Q: What are the two sequences?

A: The target, a CdiI immunity protein domain-containing protein from Actinomycetes: MRNRCWAGLGRPGRSALDQVRLFLATLVADASGLDEVRANVARLAEVDPETVERGARALDDLLAAPPADGTLAWLVAWDANTVLDDDTSDTVAAQWLRELAEVLREVLAHVPGLSNKNV

The starting minibinder: PPPPFPPPIQRILDLLEELRRARRELGEDSPEFEERRRQLEREAMEIARRNGIDEDFVRFLFQ

Folding the sequences together gives this model.
Amino acid sequence: MRNRCWAGLGRPGRSALDQVRLFLATLVADASGLDEVRANVARLAEVDPETVERGARALDDLLAAPPADGTLAWLVAWDANTVLDDDTSDTVAAQWLRELAEVLREVLAHVPGLSNKNV
Amino acid sequence: PPPPFPPPIQRILDLLEELRRARRELGEDSPEFEERRRQLEREAMEIARRNGIDEDFVRFLFQ
Repeated sequence: MRNRCWAGLGRPGRSALDQVRLFLATLVADASGLDEVRANVARLAEVDPETVERGARALDDLLAAPPADGTLAWLVAWDANTVLDDDTSDTVAAQWLRELAEVLREVLAHVPGLSNKNV
Repeated sequence: PPPPFPPPIQRILDLLEELRRARRELGEDSPEFEERRRQLEREAMEIARRNGIDEDFVRFLFQ
């Protein structure tokens, strides 16, 4: 089974920032809110749960080691195409990104064959 | 503004934007849209294949 990597331009392991940016631009930017993101991500998880897992991990890594001041606010505004109450605050952007990570984890918890515990 | 995506990634994103516009303008149930969708999907899949990008993910995006 070949390893599949969204950022696989022949270079393994791109930064968490690059992975989050790509996840936002492809799956979040066209959505009208986190409810629509959840639906889109659930459809993706039916066919490619590894990409959803990778996105969630990249979000966690990004939040654990935040980039330069202003970067989180910028990526939510531009890559995610999302307007926040304080669009210059990395703290507000980080909170929104944590909510996104929770959405991904909720979707993954309901995928058959991943950590599948009956609920 | 952040740095641009690498060229093959940016090209796939540009094709995705074309798909979104076509869906809005032609209607997702029209035969004209379906023909355009297949053209855009084929082009994006070729880029993904040539550049080692996840083909299943790209195919998903262009449905």

All structures and effects on binding described here come from computation, not experiment.

Q: Where does the binder sit?

A: Mostly on the target's helices. The binder's proline-rich opening loop lies along target R21 and W74, and its F5 meets R21, L22 and A25. From the binder's first helix, L13 reaches target A25 and R20 pairs with D30. Its third helix sets F57, F60 and L61 against a patch including target T26, L27, R43 and L44.

Q: What do F5D and I53L do to this working design?

A: They are predicted to destabilize the complex. Binder position 5 loses its hold on target R21, L22 and A25, loop residue 53 leaves target W6 to graze A25 and T26, and the binder sits differently. Aspartate probably suits F5's largely nonpolar site poorly, though either substitution could contribute.

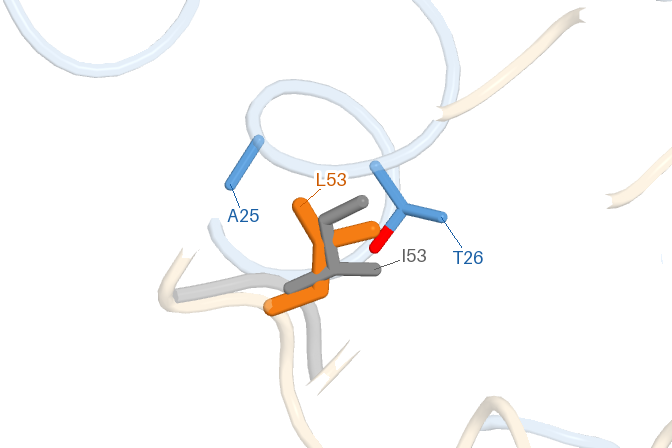
I53L near target A25 and T26, with the old binder laid onto the new pose; old side chains are gray, new ones orange and target residues blue. Dashes in these pictures mark polar contacts in a single prediction; the text goes by what most predictions agree on, which may be fewer bonds.

Q: And L13V with L61N?

A: This variant is also predicted to destabilize the complex. Binder V13 gives up target A25 and only brushes L22, while N61 has just a faint touch on target T26 and L27. A shorter side chain and a polar one plausibly cover this surface less well than leucines.

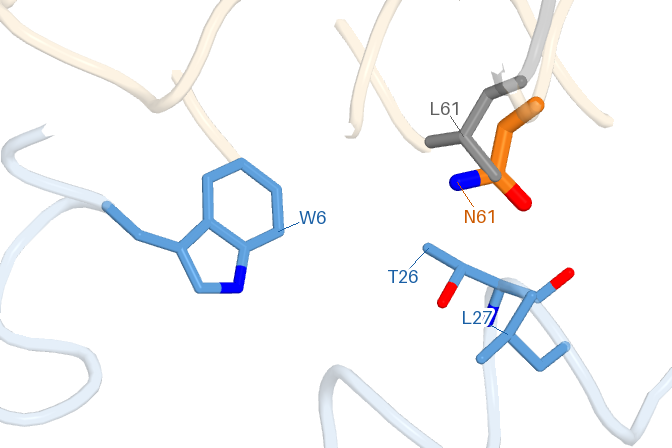
L61N beside target W6, T26 and L27.

Q: How about F5Y with D56Q?

A: Predicted stability is about unchanged, so the working design stays. Binder Y5 keeps target R21 and hydrogen-bonds to D79, but loses L22 and A25. In the third helix, Q56 trades a salt bridge with target R4 for a hydrogen bond to the V47 backbone. Gains and losses may cancel.

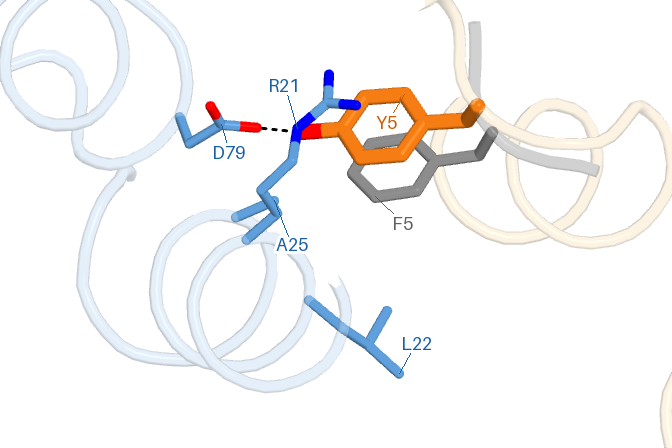
F5Y with target R21, L22, A25 and D79.

Q: What does R20Y do?

A: It makes little predicted difference and is not kept. The binder's tyrosine still rests against target D30, but cannot form arginine's salt bridge. Binder P2 also picks up target W78.

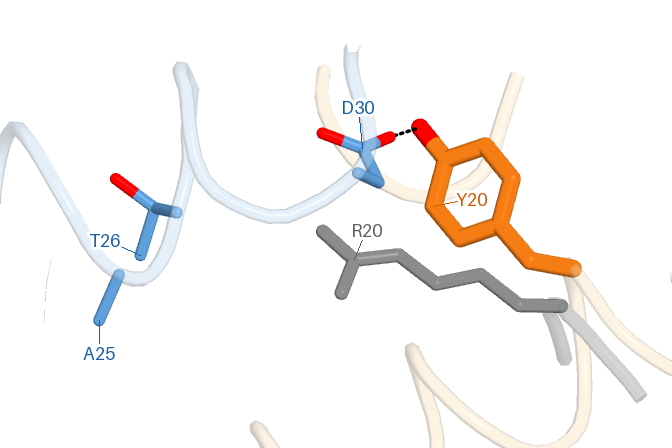
R20Y near target A25, T26 and D30.

Q: What about F5P and L61V?

A: The pair is predicted to destabilize the complex. The binder adopts another pose, with P5 off the target and V61 moved from target T26 to the fringe of L44 and D48. Both side chains shrink, probably costing nonpolar contact.

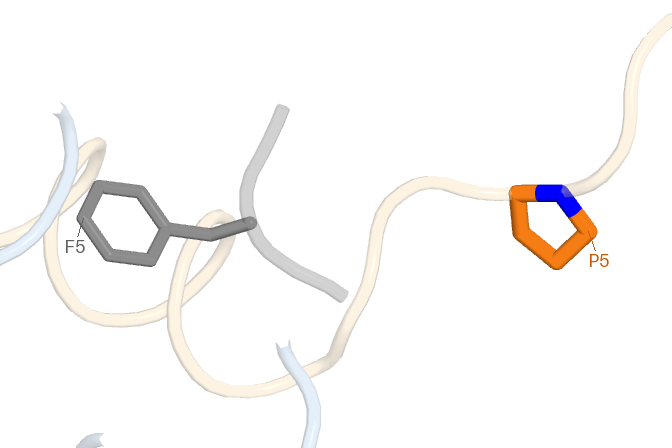
F5P, with the old binder laid onto the new pose and no target residue close enough to draw.

Q: And E17R?

A: The complex is predicted to be about as stable as before, so nothing is adopted. Neither side chain at this position in the binder's first helix engages the target consistently. Elsewhere, binder P2 exchanges target R21 for W78.

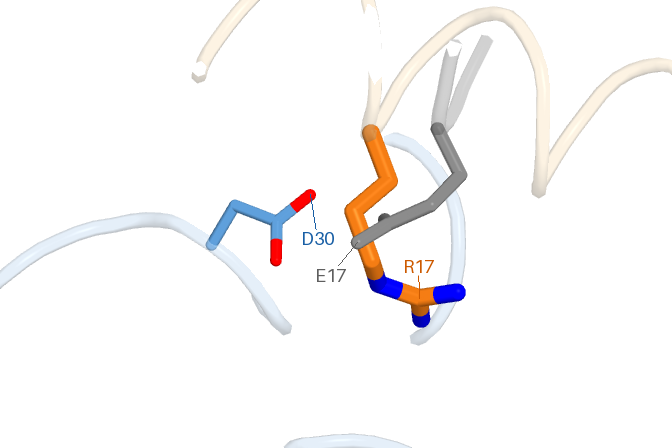
E17R near target D30.

Q: What happens with P2Y and F5H?

A: They are predicted to destabilize the complex. Binder Y2 keeps target W74 but loses R21, and H5 hydrogen-bonds to target D79 while leaving L22 and A25. The pose shifts, separating binder F57 from target T26. Y5 made a similar trade in a neutral variant, so the trade alone may not explain this.

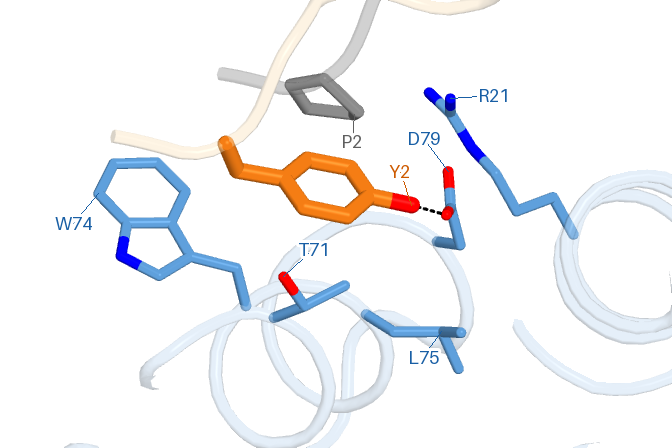
P2Y among target R21, T71, W74, L75 and D79.

Q: What about E17R together with D56P?

A: This combination is predicted to stabilize the complex, and becomes the working design. Binder position 56 loses its salt bridge to target R4, and neither new residue holds a lasting contact. Since E17R alone was neutral, the proline seems to matter, alone or with R17. It may stiffen the start of the third helix, but the contacts do not explain the gain.

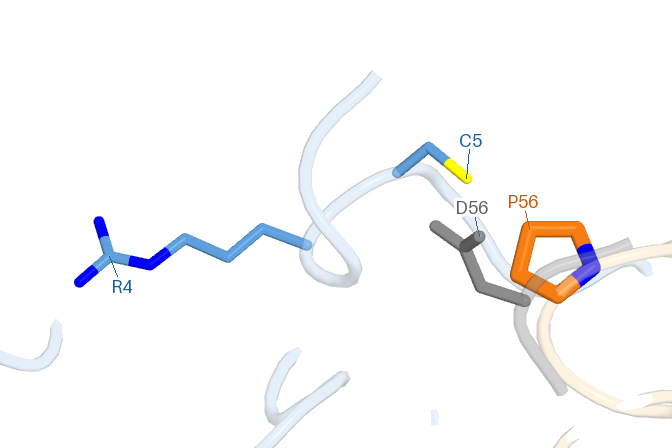
D56P near target R4 and C5.

Q: And L13F with L16H?

A: The variant is predicted to destabilize the complex severely, and yields no reliable binding arrangement. In the binder's first helix, L13 lay against target A25 and L16 skimmed T26. Rigid rings may not fit there, or may disturb the binder's own fold.

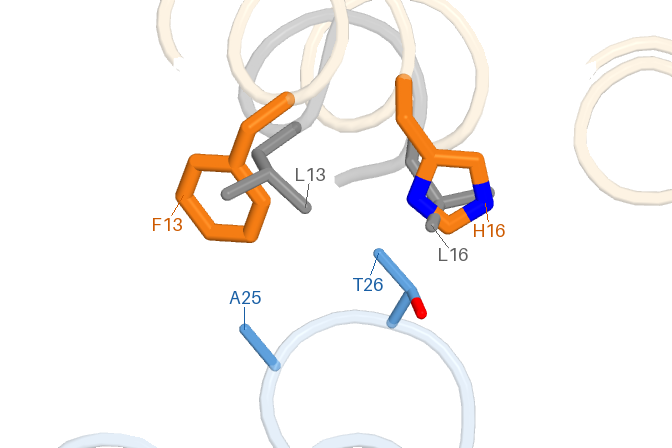
L13F and L16H near target A25 and T26.

Q: How do G27R and F60L fare?

A: They are predicted to destabilize the complex greatly. Binder loop position 27 stays clear of the target. L60 keeps target L44 but swaps R43 for V47, and as the pose shifts, binder F57 loses target T26 and L27. The missing ring may be responsible, although replacing a flexible loop glycine could also matter.

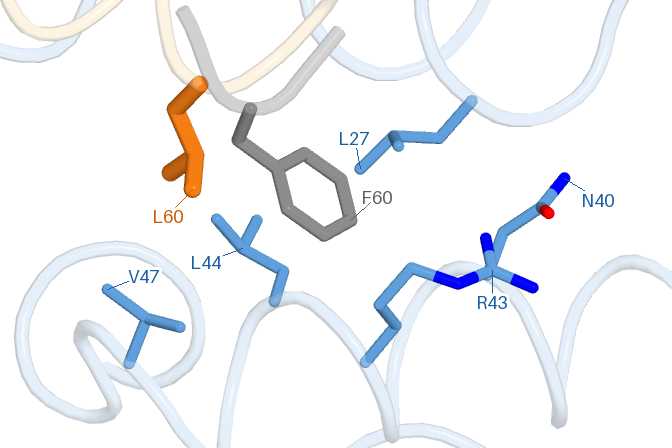
F60L among target L27, N40, R43, L44 and V47.

Q: What about P3N and D54S?

A: Predicted stability hardly moves, and neither is kept. Binder N3 loses target W74 but retains the hydrogen bond to R21, which needs only its backbone. In the loop before the third helix, binder S54 replaces a like-charge encounter with target D48 by a hydrogen bond. That looks favorable, yet the pair brings no net gain.

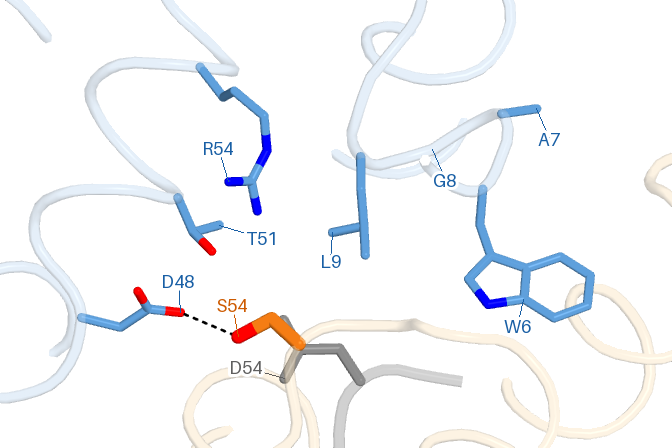
D54S near target W6, A7, D48, T51 and R54.

Q: And I12L with D14R?

A: Together they are predicted to stabilize the complex, and both join the working design. Neither position in the binder's first helix contacts the target consistently, before or after. Binder P1 gains target W74, and P2 returns from W78 to R21. The effect is presumably indirect, perhaps through helix stability or charge, and cannot be assigned to either substitution.

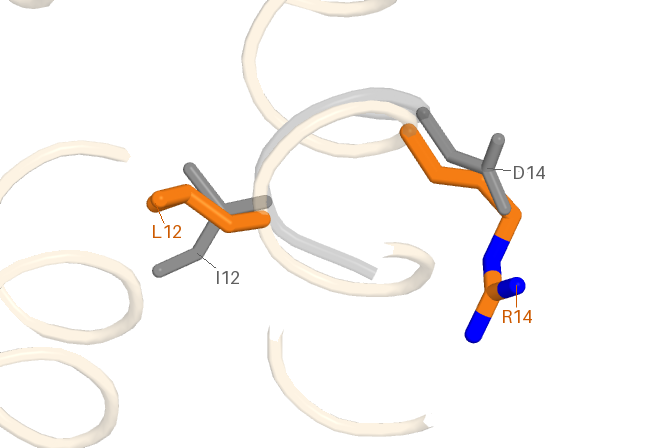
I12L and D14R, with no target residue close enough to draw.

Q: What does F60E do?

A: It is predicted to destabilize the complex drastically, leaving no dependable pose. The binder's ring lay against target R43 and L44. Glutamate might seem a partner for that arginine, but the site apparently needs a broad nonpolar face.

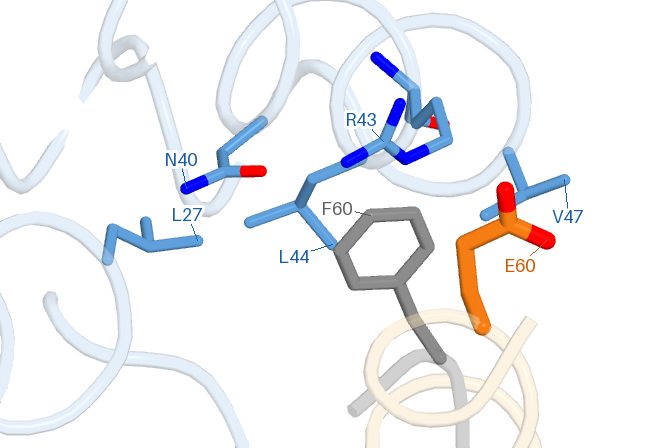
F60E near target L27, N40, R43, L44 and V47.

Q: How about F5R with P56M?

A: They are predicted to destabilize the complex sharply, and the binder's placement becomes uncertain. By this stage binder F5 contacts target R21, L22, A25 and D79, and P56 rests against D48. Arginine would bring positive charge beside target R21, and methionine lacks proline's rigidity; either could hurt.

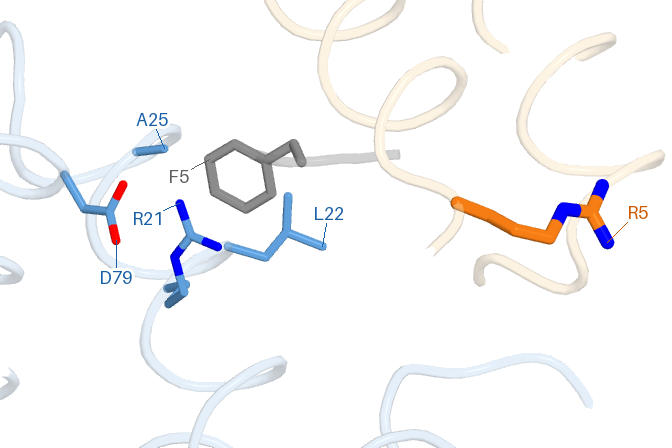
F5R laid onto the earlier design's pose, near target R21, L22, A25 and D79.

Q: And P1N with P56D?

A: This pair is predicted to destabilize the complex. Binder N1 still meets target W74, but D56 leaves D48 and only grazes R2, while binder D54 loses a hydrogen bond to target T51. That fits a benefit from proline at 56, though P1N may share the cost.

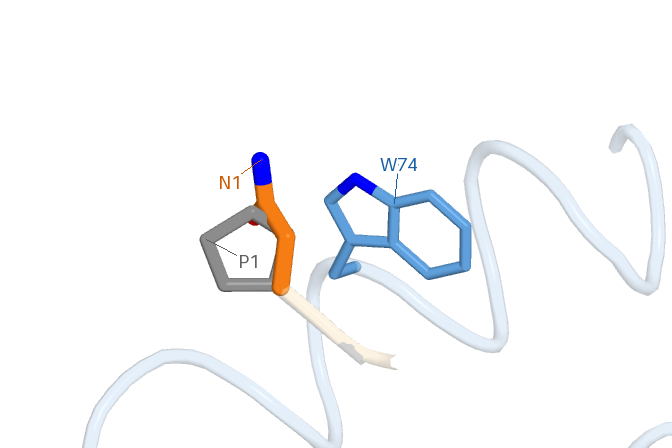
P1N beside target W74.

Q: What does D54N do?

A: It leaves predicted stability essentially level and is not adopted. Binder N54 hydrogen-bonds to target D48, keeps T51 and touches L9, but loses a salt bridge to target R54 and a backbone hydrogen bond with A7. Removing the charge seems to sacrifice attraction along with repulsion.

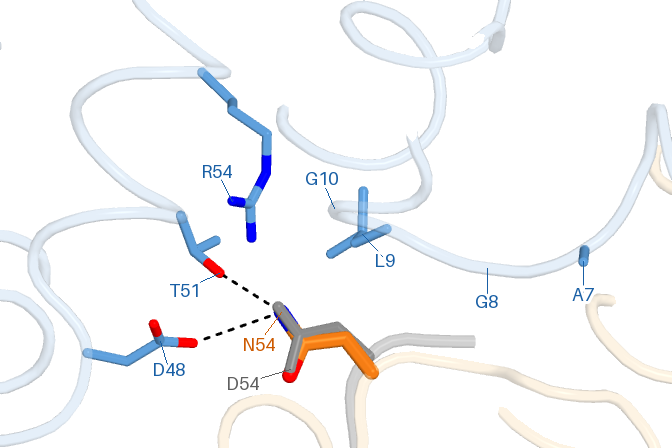
D54N near target A7, L9, D48, T51 and R54.

Q: And P1Y?

A: It is predicted to destabilize the complex. The binder's first residue lies against target W74 either way, so the contacts leave the loss unexplained. Proline's compact ring may simply suit that tryptophan better.

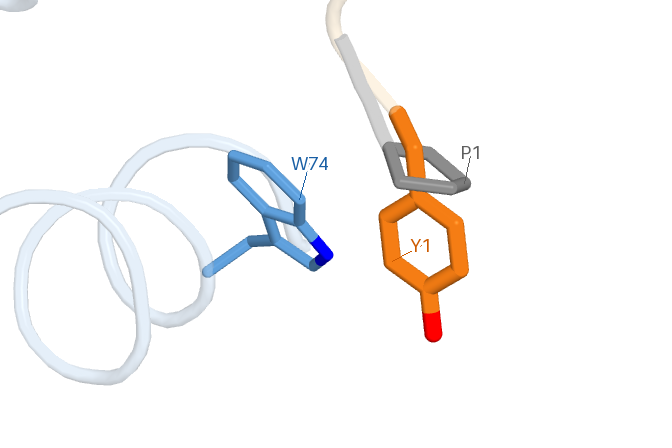
P1Y beside target W74.

Q: What about F5D alone?

A: It is predicted to destabilize the complex profoundly, with no trustworthy pose remaining. This isolates binder position 5: an acid replaces the ring that covered target R21, L22 and A25. Lost nonpolar contact and a like charge near target D79 are likely reasons.

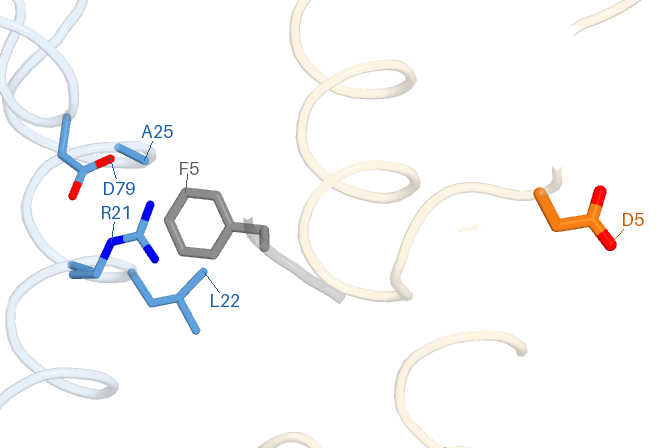
F5D laid onto the earlier design's pose, near target R21, L22, A25 and D79.

Q: And R20Y on the present working design?

A: Here it is predicted to stabilize the complex, and it is kept. Binder Y20 stays against target D30, giving up arginine's salt bridge and its hydrogen bond to the T26 backbone. Binder R17 now takes over the salt bridge and hydrogen-bonds to the target's A25 backbone. When R20Y was neutral, position 17 was glutamate, which could not do this, so the two substitutions appear to cooperate.

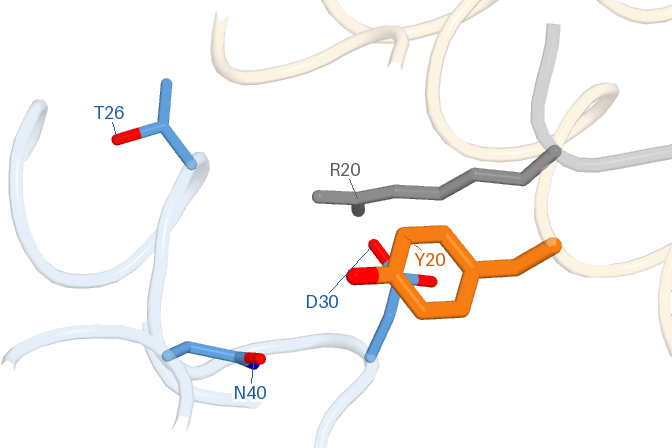
R20Y near target T26, D30 and N40.

Q: Which design is best overall?

A: The one carrying I12L, D14R, E17R, R20Y and D56P. It is predicted to form a far more stable complex than the start, with a confidently modelled interface.

Its sequence: PPPPFPPPIQRLLRLLRELYRARRELGEDSPEFEERRRQLEREAMEIARRNGIDEPFVRFLFQ

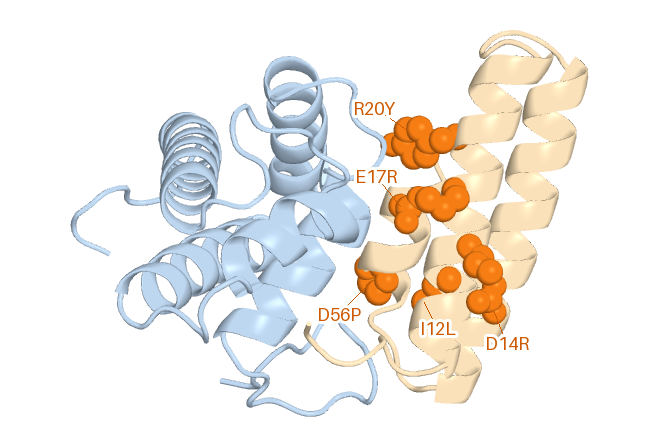
The whole final complex, with the target pale blue, the binder pale orange and side chains that differ from the start as orange spheres.

Q: What does this target want from a binder?

A: The predictions favor phenylalanine at binder position 5, over target R21, L22 and A25, and at 60, against R43 and L44. Binder F57 and leucines 13, 16 and 61 complete the nonpolar surface around target A25, T26 and L44, although none is tested alone. Prolines suit the opening loop along target W74 and R21. At target D30, binder R17 supplies the charge and Y20 the ring. Proline at binder 56 and the L12 and R14 pair appear to help indirectly, while 54 tolerates small polar residues.

The predictions argue against charged side chains at binder 5 or 60, tyrosine at 1, and rings at 13 and 16 together. Variants that shrink the nonpolar anchors also fare worse, and new hydrogen bonds do not by themselves ensure a more stable predicted complex.